An arginine in a surface loop was the most distinctive residue of this site on the S1 motif domain of Thermus thermophilus polyribonucleotide nucleotidyltransferase. Both chains of the binder, an antibody Fv, converged on it. Every complex described here was modelled, and every binding outcome was predicted rather than measured.

The target sequence was: GEIYEGTVTRITPFGAFISLFPGTEGLLHISQIAPGRVERVEDHLKVGDVIKVKVHRIDERGKIDLIRP

The starting Fv was: VH: QVQLVQSGAEVKKPGSSVKVSCKASGYTFTYPDVNWVRQAPGQGLEWMGRIVPFLGLTDYNGKFKGRVTITADKSTSTAYMELSSLRSEDTAVYYCAREKIGTFSLDYWGQGTLVTVSS VL: DIVMTQTPLSLPVTPGEPASISCRSSKSLVSSRGNSLLYWYLQKPGQSPQLLIYQASKRASGVPDRFSGSGSGTDFTLKISRVEAEDVGVYYCAQNLEVPMTFGGGTKVEIK

Modelled complex:
């Protein structure tokens, strides 16, 4: 639930991977990138961007699901 | 080869609940939204809600006043819609449909599940 | 909620002739990218709905080019240039800009 500054490491059609700490990465789903309908991730983010994110959950396999604050 | 296969028809009594399953194959289930749409006999289409399987986040049509619960099981690639406190007007065919990322179209639909609510 | 209004409710057609269906939304359907988030679905007798047109004018995969969509904002049209027997069914417009997603009341196309 804490807010982190993370760096965009990879863009995909379904979202962006965000590095929170070395060795720790989460996925920011396309629905969570900006208010309203987001049609393409690359319209809003690029690799290297530093953005604020919030941990939504960590699933049973340890994958980190991110949202925007 | 995308396919959404729903559970079979059900007959239910007023006041009970029904849970319809929607098993997805032929695509990565986790990322596209799954929507639920129903159709009462002789009537048009009514959107019930949707889920992002990756996040477990849902949006619901407020007309159902909290009677609808949509869930997803990523390990089995299956979405579920549960409708509680059933009434005769809930008799309908219930469809699941995949929402395509970026375009927001419902591009693949399940075969539909008839739920009959009779006293 | 965004109200979707379709006309006509019933459309008897002669095979080989054109058909036109109107859909009007109570609110602009234009996204931040300028696309109209308006969709056309066909439900053939006894079948699930199927996508015909997305984002007002783009044909879904496998949809014949006799189907075309037009319009922007609040006024939209689906045209079938030459109706075939397999085109019978109920056509629905829908918006997916805002929750709840909403559908038009449907237009039943049938051969006369």
């Amino acid at each position: 639930g804490e807010i982190y500054e993370g760096t965009v490491t990879r863009i995909t059609p379904f979202g962006a991977f965000i590095s929170l700490f070395p060795g720790t990465e989460g996925l920011l789903h396309i629905s969570q990138i900006a208010p309203g309908r987001v049609e393409r991730v690359e319209d809003h983010l690029k690799v290297g961007d530093v953005i604020k994110v919030k941990v939504h959950r960590i699933d049973e396999r340890g994958k980190i699901d991110l949202i925007r604050p | 080869q995308v396919q959404l296969v729903q559970s079979g028809a059900e007959v239910k009594k007023p006041g009970s609940s029904v849970k319809v399953s929607c098993k997805a194959s032929g695509y990565t289930f986790t990322y596209p939204d799954v929507n639920w749409v129903r159709q009462a006999p002789g009537q048009g289409l009514e959107w019930m809600g949707r889920i992002v399987p990756f996040l477990g986040l849902t949006d619901y049509n407020g007309k159902f006043k909290g009677r609808v619960t949509i869930t997803a099981d990523k390990s089995t690639s299956t979405a579920y819609m549960e409708l509680s406190s059933l009434r005769s007007e809930d008799t309908a065919v219930y469809y699941c449909a995949r929402e395509k990322i970026g375009t927001f179209s419902l591009d693949y639909w399940g075969q539909g599940t008839l739920v009959t609510v009779s006293s | 909620d965004i109200v979707m209004t379709q006309t006509p409710l019933s459309l008897p057609v002669t095979p080989g002739e054109p058909a036109s269906i109107s859909c009007r939304s109570s609110k602009s359907l234009v996204s931040s990218r300028g696309n109209s988030l308006l969709y056309w679905y066909l439900q053939k007798p006894g079948q699930s709905p199927q996508l015909l047109i997305y984002q007002a004018s783009k044909r879904a995969s496998g949809v014949p080019d006799r189907f075309s969509g037009s319009g922007s904002g609040t006024d939209f049209t689906l045209k079938i240039s030459r109706v075939e027997a397999e085109d019978v069914g109920v056509y629905y417009c829908a918006q997916n800009l805002e929750v709840p997603m909403t559908f038009g009341g449907g237009t039943k196309v049938e051969i006369k």

Numbering ran sequentially along each chain, with binder residues marked VH or VL and target residues left unmarked. That arginine, Arg37, and nearby Glu39 met VH CDR3 and the VL loops. A second patch, including Phe14, Leu27 and His29, met VH CDR1 and CDR2. Each mutant was built on the best design so far, called the parent sequence.

The first mutant changed VH Leu55 to Ile and VH Gly56 to Asp. The leucine had rested against His29, Gln32 and His56, while the glycine had no steady contact. The pair was predicted to improve binding and was kept. Isoleucine lost His29 but preserved a hydrogen bond from its backbone to His56. The aspartate formed a salt bridge with Arg57, a plausible benefit, although neither mutation was tested alone.

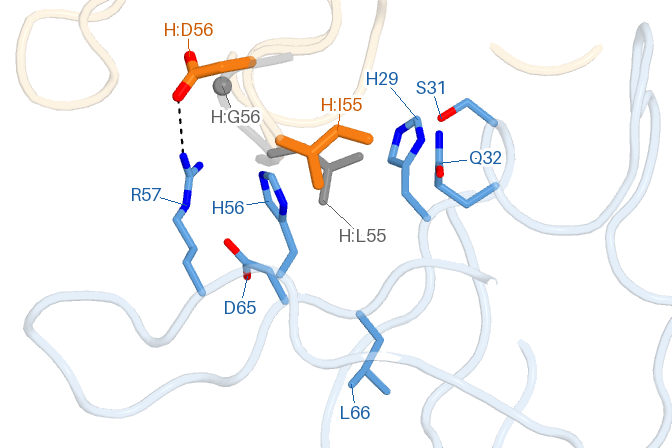
VH Leu55 to Ile and VH Gly56 to Asp are shown near His29, His56 and Arg57, with old side chains gray, new ones orange and target residues blue. These views use one predicted model apiece and draw its polar contacts as dashes; a bond that most other predictions lack is treated as absent in the text.

Next came VH Tyr31 to Phe and VH Phe54 to Met. The tyrosine had touched Phe14 and Leu27, its backbone bonding to His29; the phenylalanine had touched Leu27, His29 and Asp65, its backbone bonding to Arg57. This variant was expected to bind better and became the parent sequence. VH Phe31 retained only Phe14, but VH Met54 covered Phe14, Leu27 and His29, and VH Ile55 shifted from His56 to His29 and Asp65. Flexible methionine may have fitted this largely nonpolar patch more closely.

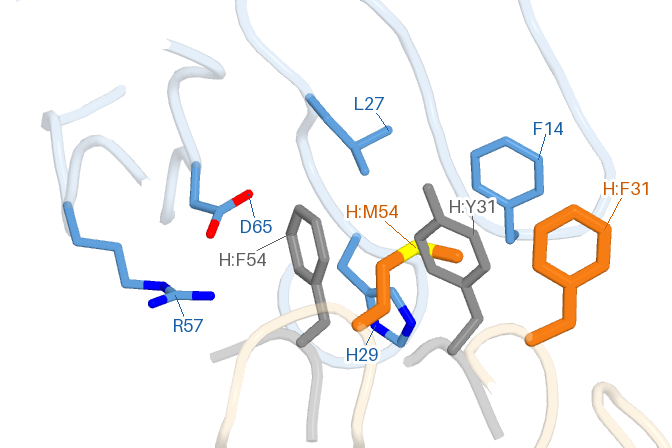
VH Tyr31 to Phe and VH Phe54 to Met are shown with Phe14, Leu27 and His29.

VH Leu57 to Tyr replaced a residue that only grazed Ser31 and Gln32. Judged against the parent sequence, it conferred greatly diminished predicted binding. The tyrosine settled against Gln32, and VH Ile101 regained a contact with Ile30. These added contacts did not explain the loss.

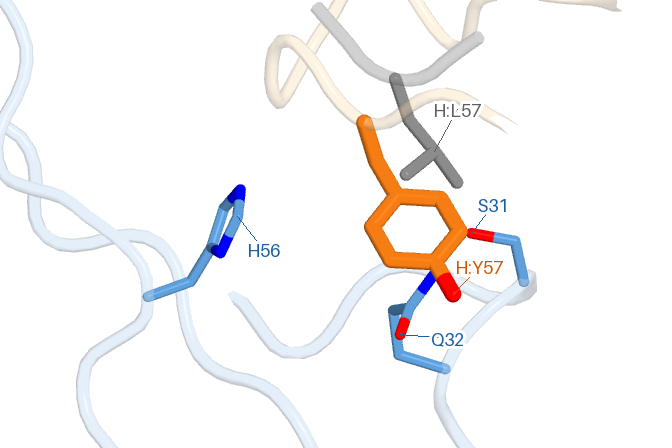
VH Leu57 to Tyr is shown beside Ser31, Gln32 and His56.

Another mutant combined VH Ile101 to Arg with VL Asn96 to Gln. The isoleucine had lain against Phe14, and the asparagine had hydrogen-bonded to Arg37. The pair was predicted to impair binding severely. Glutamine preserved those bonds, but the arginine left Phe14 for Ile30. Placing a charge on this hydrophobic surface was a likely cost.

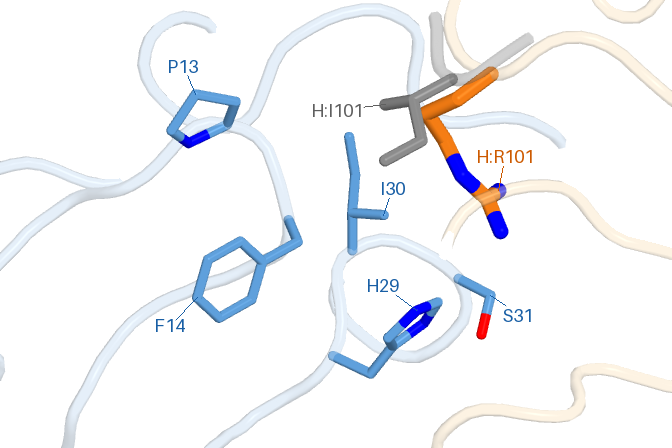
VH Ile101 to Arg is shown near Phe14 and Ile30.

VH Ile55 to Leu was then paired with VH Leu57 to Tyr. The former position had contacted His29, Gln32 and Asp65, while the latter skimmed Ser31 and Gln32. This variant was expected to leave the Fv far less able to bind. No reliable complex emerged, and since the tyrosine alone had fared badly, the restored leucine could not be blamed.

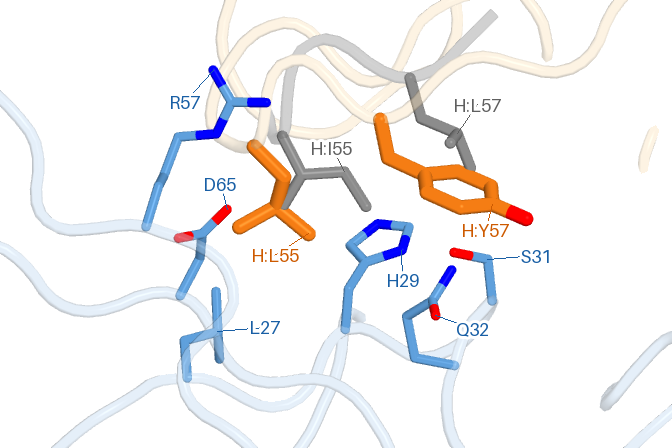
VH Ile55 to Leu and VH Leu57 to Tyr are shown with His29, Gln32 and Asp65.

VH Phe104 to Trp and VL Ser31 to Asn altered a ring lying against Arg37 and Glu39 and a hydrogen bond partner of Glu39. Relative to the parent sequence, they conferred much weaker modelled binding. Tryptophan reached Ile30 and bonded to the Val38 backbone, and Arg37 gained a salt bridge with VH Asp33 but lost its hydrogen bonds to VL Asn96. The bulky indole may have disturbed the seating of Arg37.

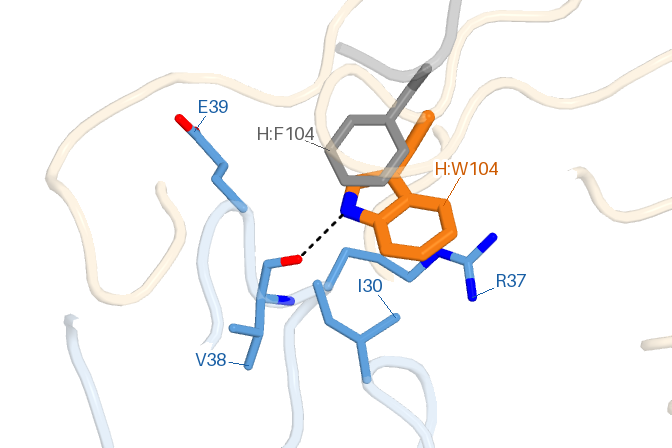
VH Phe104 to Trp is shown among Ile30, Arg37, Val38 and Glu39.

VL Ser31 to Asn was also tried alone, again replacing the hydroxyl that met Glu39. It was predicted to impair binding, though less than the double mutant. Asparagine kept the hydrogen bond, and VL Arg33 gained a salt bridge with Glu39, so the contacts offered no clear reason.

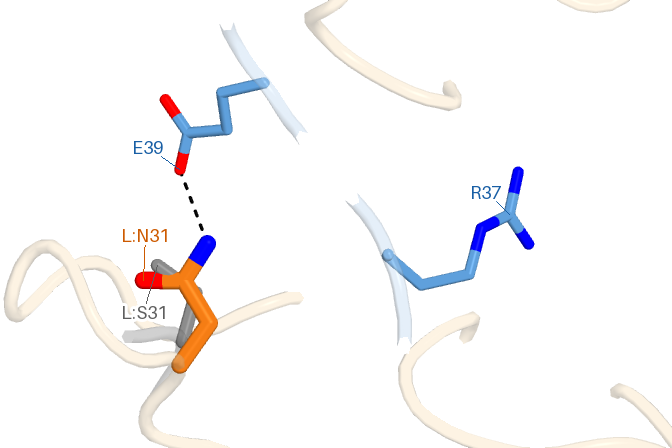
VL Ser31 to Asn is shown beside Arg37 and Glu39.

VH Ile55 to His accompanied VL Arg33 to Lys. The isoleucine had touched His29, Gln32 and Asp65; the arginine had lain along Glu39 and Arg40 and formed a salt bridge with Asp43. This variant was expected to bind far less well. Its position on the target was uncertain, leaving the cause unresolved.

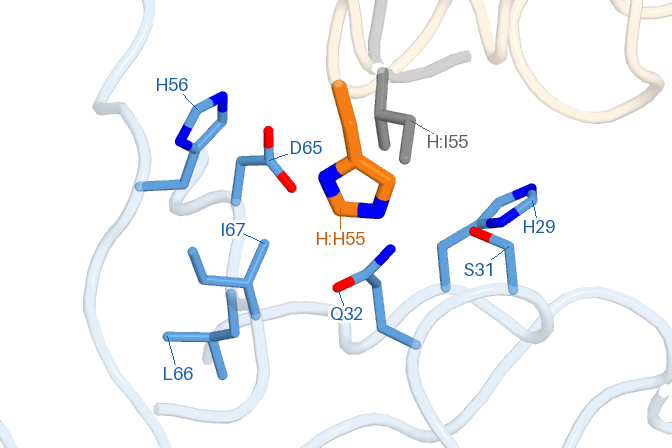
VH Ile55 to His is shown near His29, Gln32, His56 and Asp65.

VH Ile55 to Tyr and VH Phe104 to Leu changed both patches, the first at His29, Gln32 and Asp65, the second at Arg37 and Glu39. Compared with the parent sequence, they conferred sharply reduced predicted binding. Again no dependable pose was found. A ring may have been awkward at VH position 55, but both rings tried there came with another mutation.

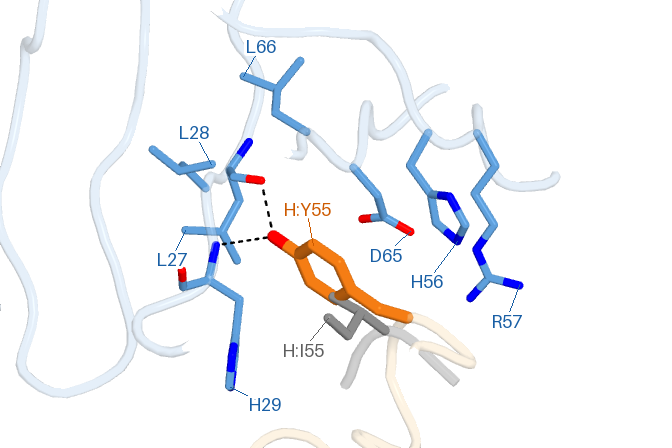
VH Ile55 to Tyr is shown with His29, His56 and Asp65.

The next mutant added hydroxyls through VH Phe31 to Tyr and VH Phe104 to Tyr. The first ring had touched Phe14, the second Arg37 and Glu39. The pair was predicted to improve binding and was carried forward. VH Tyr31 recovered Leu27 and its backbone bond to His29, while VH Tyr104 kept the old contacts and hydrogen-bonded to the Val38 backbone. VH Ile55 also regained its backbone bond to His56. Either tyrosine could have supplied the gain.

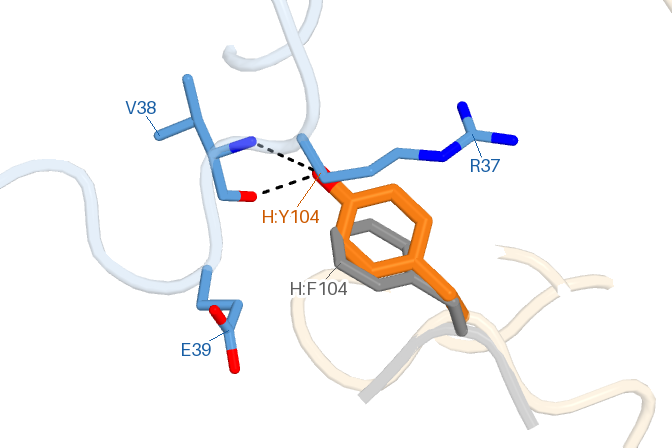
VH Phe104 to Tyr is shown against Arg37, Val38 and Glu39.

VH Asp33 to Ala removed a carboxylate that scarcely reached His29. The variant was expected to leave the Fv better able to bind, and it became the parent sequence. Alanine made no steady contact, and a bond from the VL Leu97 backbone to Arg37 disappeared. The contacts did not explain the gain, but removing a poorly paired charge may have lowered the cost of shedding water at the interface.

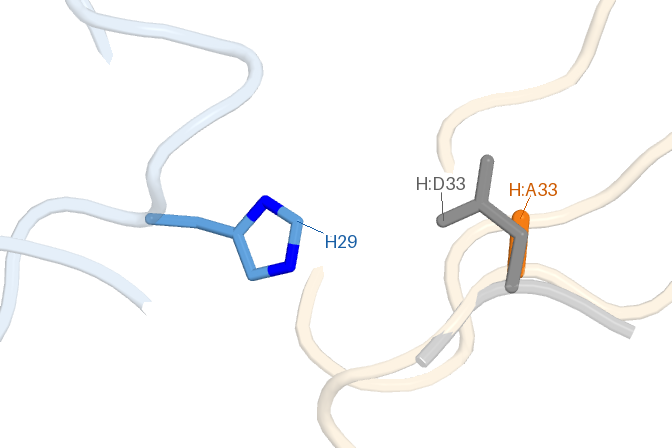
VH Asp33 to Ala is shown near His29.

VH Met54 to Phe and VH Tyr104 to Phe restored two starting residues. Methionine had contacted Leu27, His29 and Asp65, and tyrosine had spanned Arg37 to Glu39. Judged against the parent sequence, the pair conferred diminished predicted binding. VH Phe54 kept the same neighbours and added a backbone bond to Arg57, whereas VH Phe104 lost Val38. This suggested, without proving, that the tyrosine hydroxyl mattered.

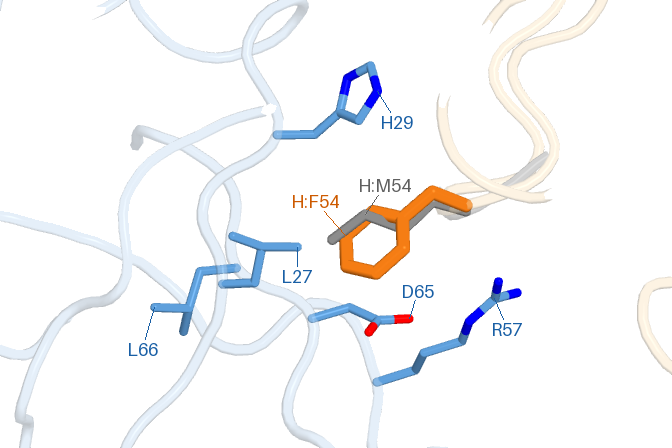
VH Met54 to Phe is shown with Leu27, His29, Arg57 and Asp65.

VH Tyr31 to Trp enlarged the ring resting on Phe14 and Leu27. It was predicted to impair binding greatly. Tryptophan touched both residues and His29, but the backbone bond to His29 vanished, and VH Met54 lost Leu27, His29 and Asp65. The larger ring probably crowded the methionine off their shared patch.

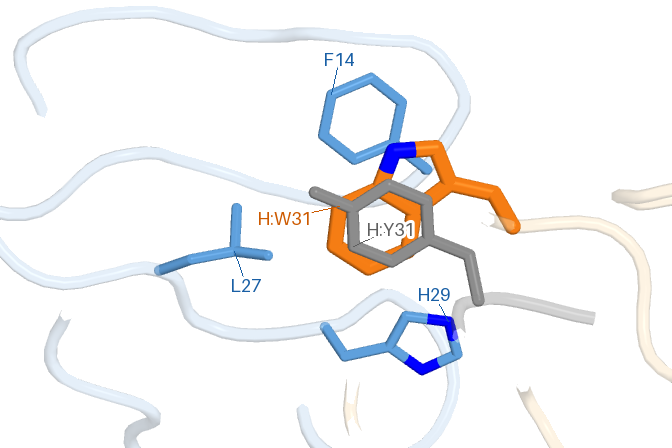
VH Tyr31 to Trp is shown against Phe14, Leu27 and His29.

VL Arg33 to Ser and VL Glu98 to Gln removed two charges. The arginine had paired with Asp43 while lying near the positive Arg40, and the glutamate had only brushed Arg37. This variant was expected to bind about equally well, and the parent sequence was retained. Serine hydrogen-bonded to Glu39, while glutamine remained peripheral. The new bond and reduced repulsion may have offset the lost salt bridge.

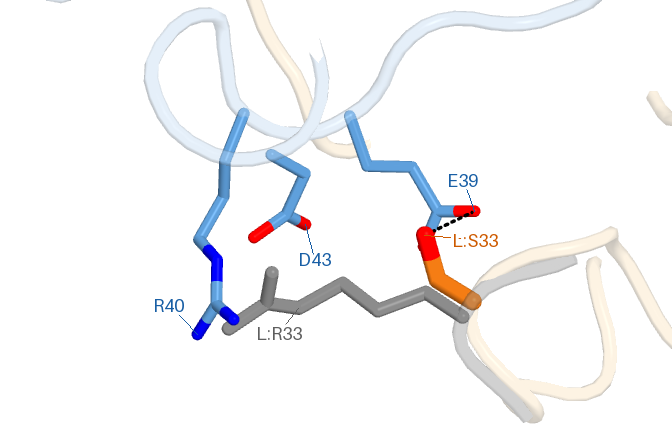
VL Arg33 to Ser is shown beside Glu39, Arg40 and Asp43.

VH Tyr31 to Gln and VL Glu98 to Gly replaced the ring on Phe14 and Leu27 and the glutamate at the fringe of Arg37. Relative to the parent sequence, they conferred weaker computed binding. Glutamine kept Phe14 and the backbone bond to His29 but lost Leu27, and glycine hardly met the target. Reduced nonpolar contact was a plausible cause, though glycine could also have loosened its loop.

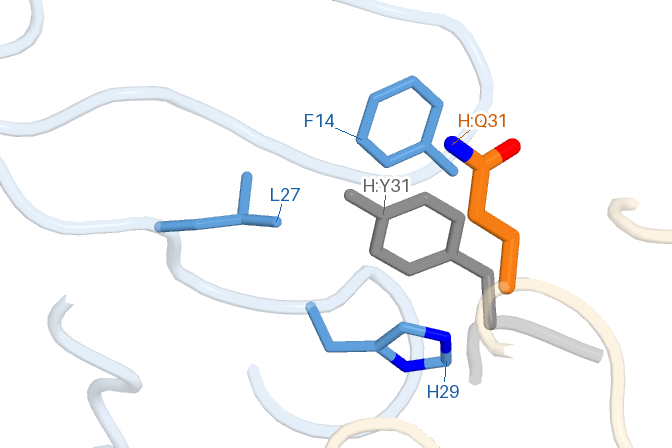
VH Tyr31 to Gln is shown with Phe14, Leu27 and His29.

VH Leu57 to Phe was combined with VH Tyr104 to Val. The leucine had skirted Ser31 and Gln32, and the tyrosine had engaged Arg37, Val38 and Glu39. The pair was predicted to impair binding severely. Phenylalanine leaned on Gln32, as tyrosine had there earlier, while the short valine reached only Arg37 and could not bond to Val38. Both changes may have contributed.

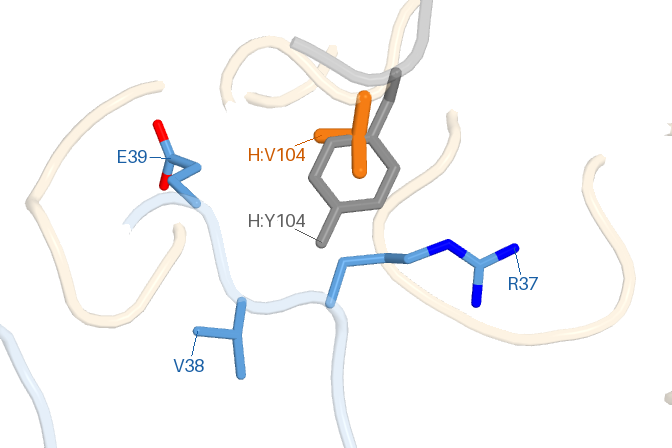
VH Tyr104 to Val is shown near Arg37, Val38 and Glu39.

The best design overall was: VH: QVQLVQSGAEVKKPGSSVKVSCKASGYTFTYPAVNWVRQAPGQGLEWMGRIVPMIDLTDYNGKFKGRVTITADKSTSTAYMELSSLRSEDTAVYYCAREKIGTYSLDYWGQGTLVTVSS VL: DIVMTQTPLSLPVTPGEPASISCRSSKSLVSSRGNSLLYWYLQKPGQSPQLLIYQASKRASGVPDRFSGSGSGTDFTLKISRVEAEDVGVYYCAQNLEVPMTFGGGTKVEIK

It carried five mutations, all in VH: Asp33 to Ala, Phe54 to Met, Leu55 to Ile, Gly56 to Asp and Phe104 to Tyr. Its interface was modelled with confidence, and its predicted binding was far better than that of the starting Fv. The early salt bridge from VH Asp56 to Arg57 was no longer among its steady contacts.

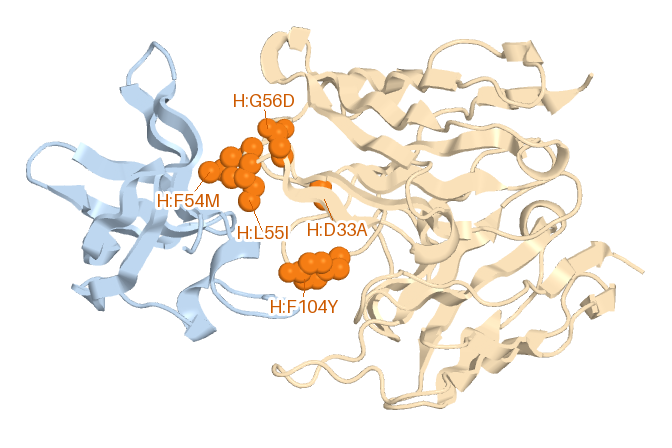
The final complex is shown with the target pale blue, the binder pale orange and side chains that differ from the start as orange spheres.

The predictions favored a binder that held both patches with closely fitting side chains. Around Phe14, Leu27 and His29, this meant tyrosine at VH 31, flexible methionine at VH 54 and nonpolar isoleucine at VH 101, with isoleucine at VH 55 reaching His56 and Ile67. Along Arg37 to Glu39, it meant tyrosine at VH 104, offering both a ring and a hydroxyl for the Val38 backbone, supported by the small polar VL Ser31, VL Asn35 and VL Asn96. Alanine was preferred to aspartate at VH 33, and the salt bridge to Asp43 appeared replaceable.

The predictions disfavored tryptophan at VH 31, tyrosine at VH 57 and asparagine at VL 31. Paired mutations also cautioned against rings at VH 55, arginine at VH 101, and tryptophan or aliphatic residues at VH 104. Added contacts alone were a poor guide, particularly when a larger side chain cost its neighbours their own.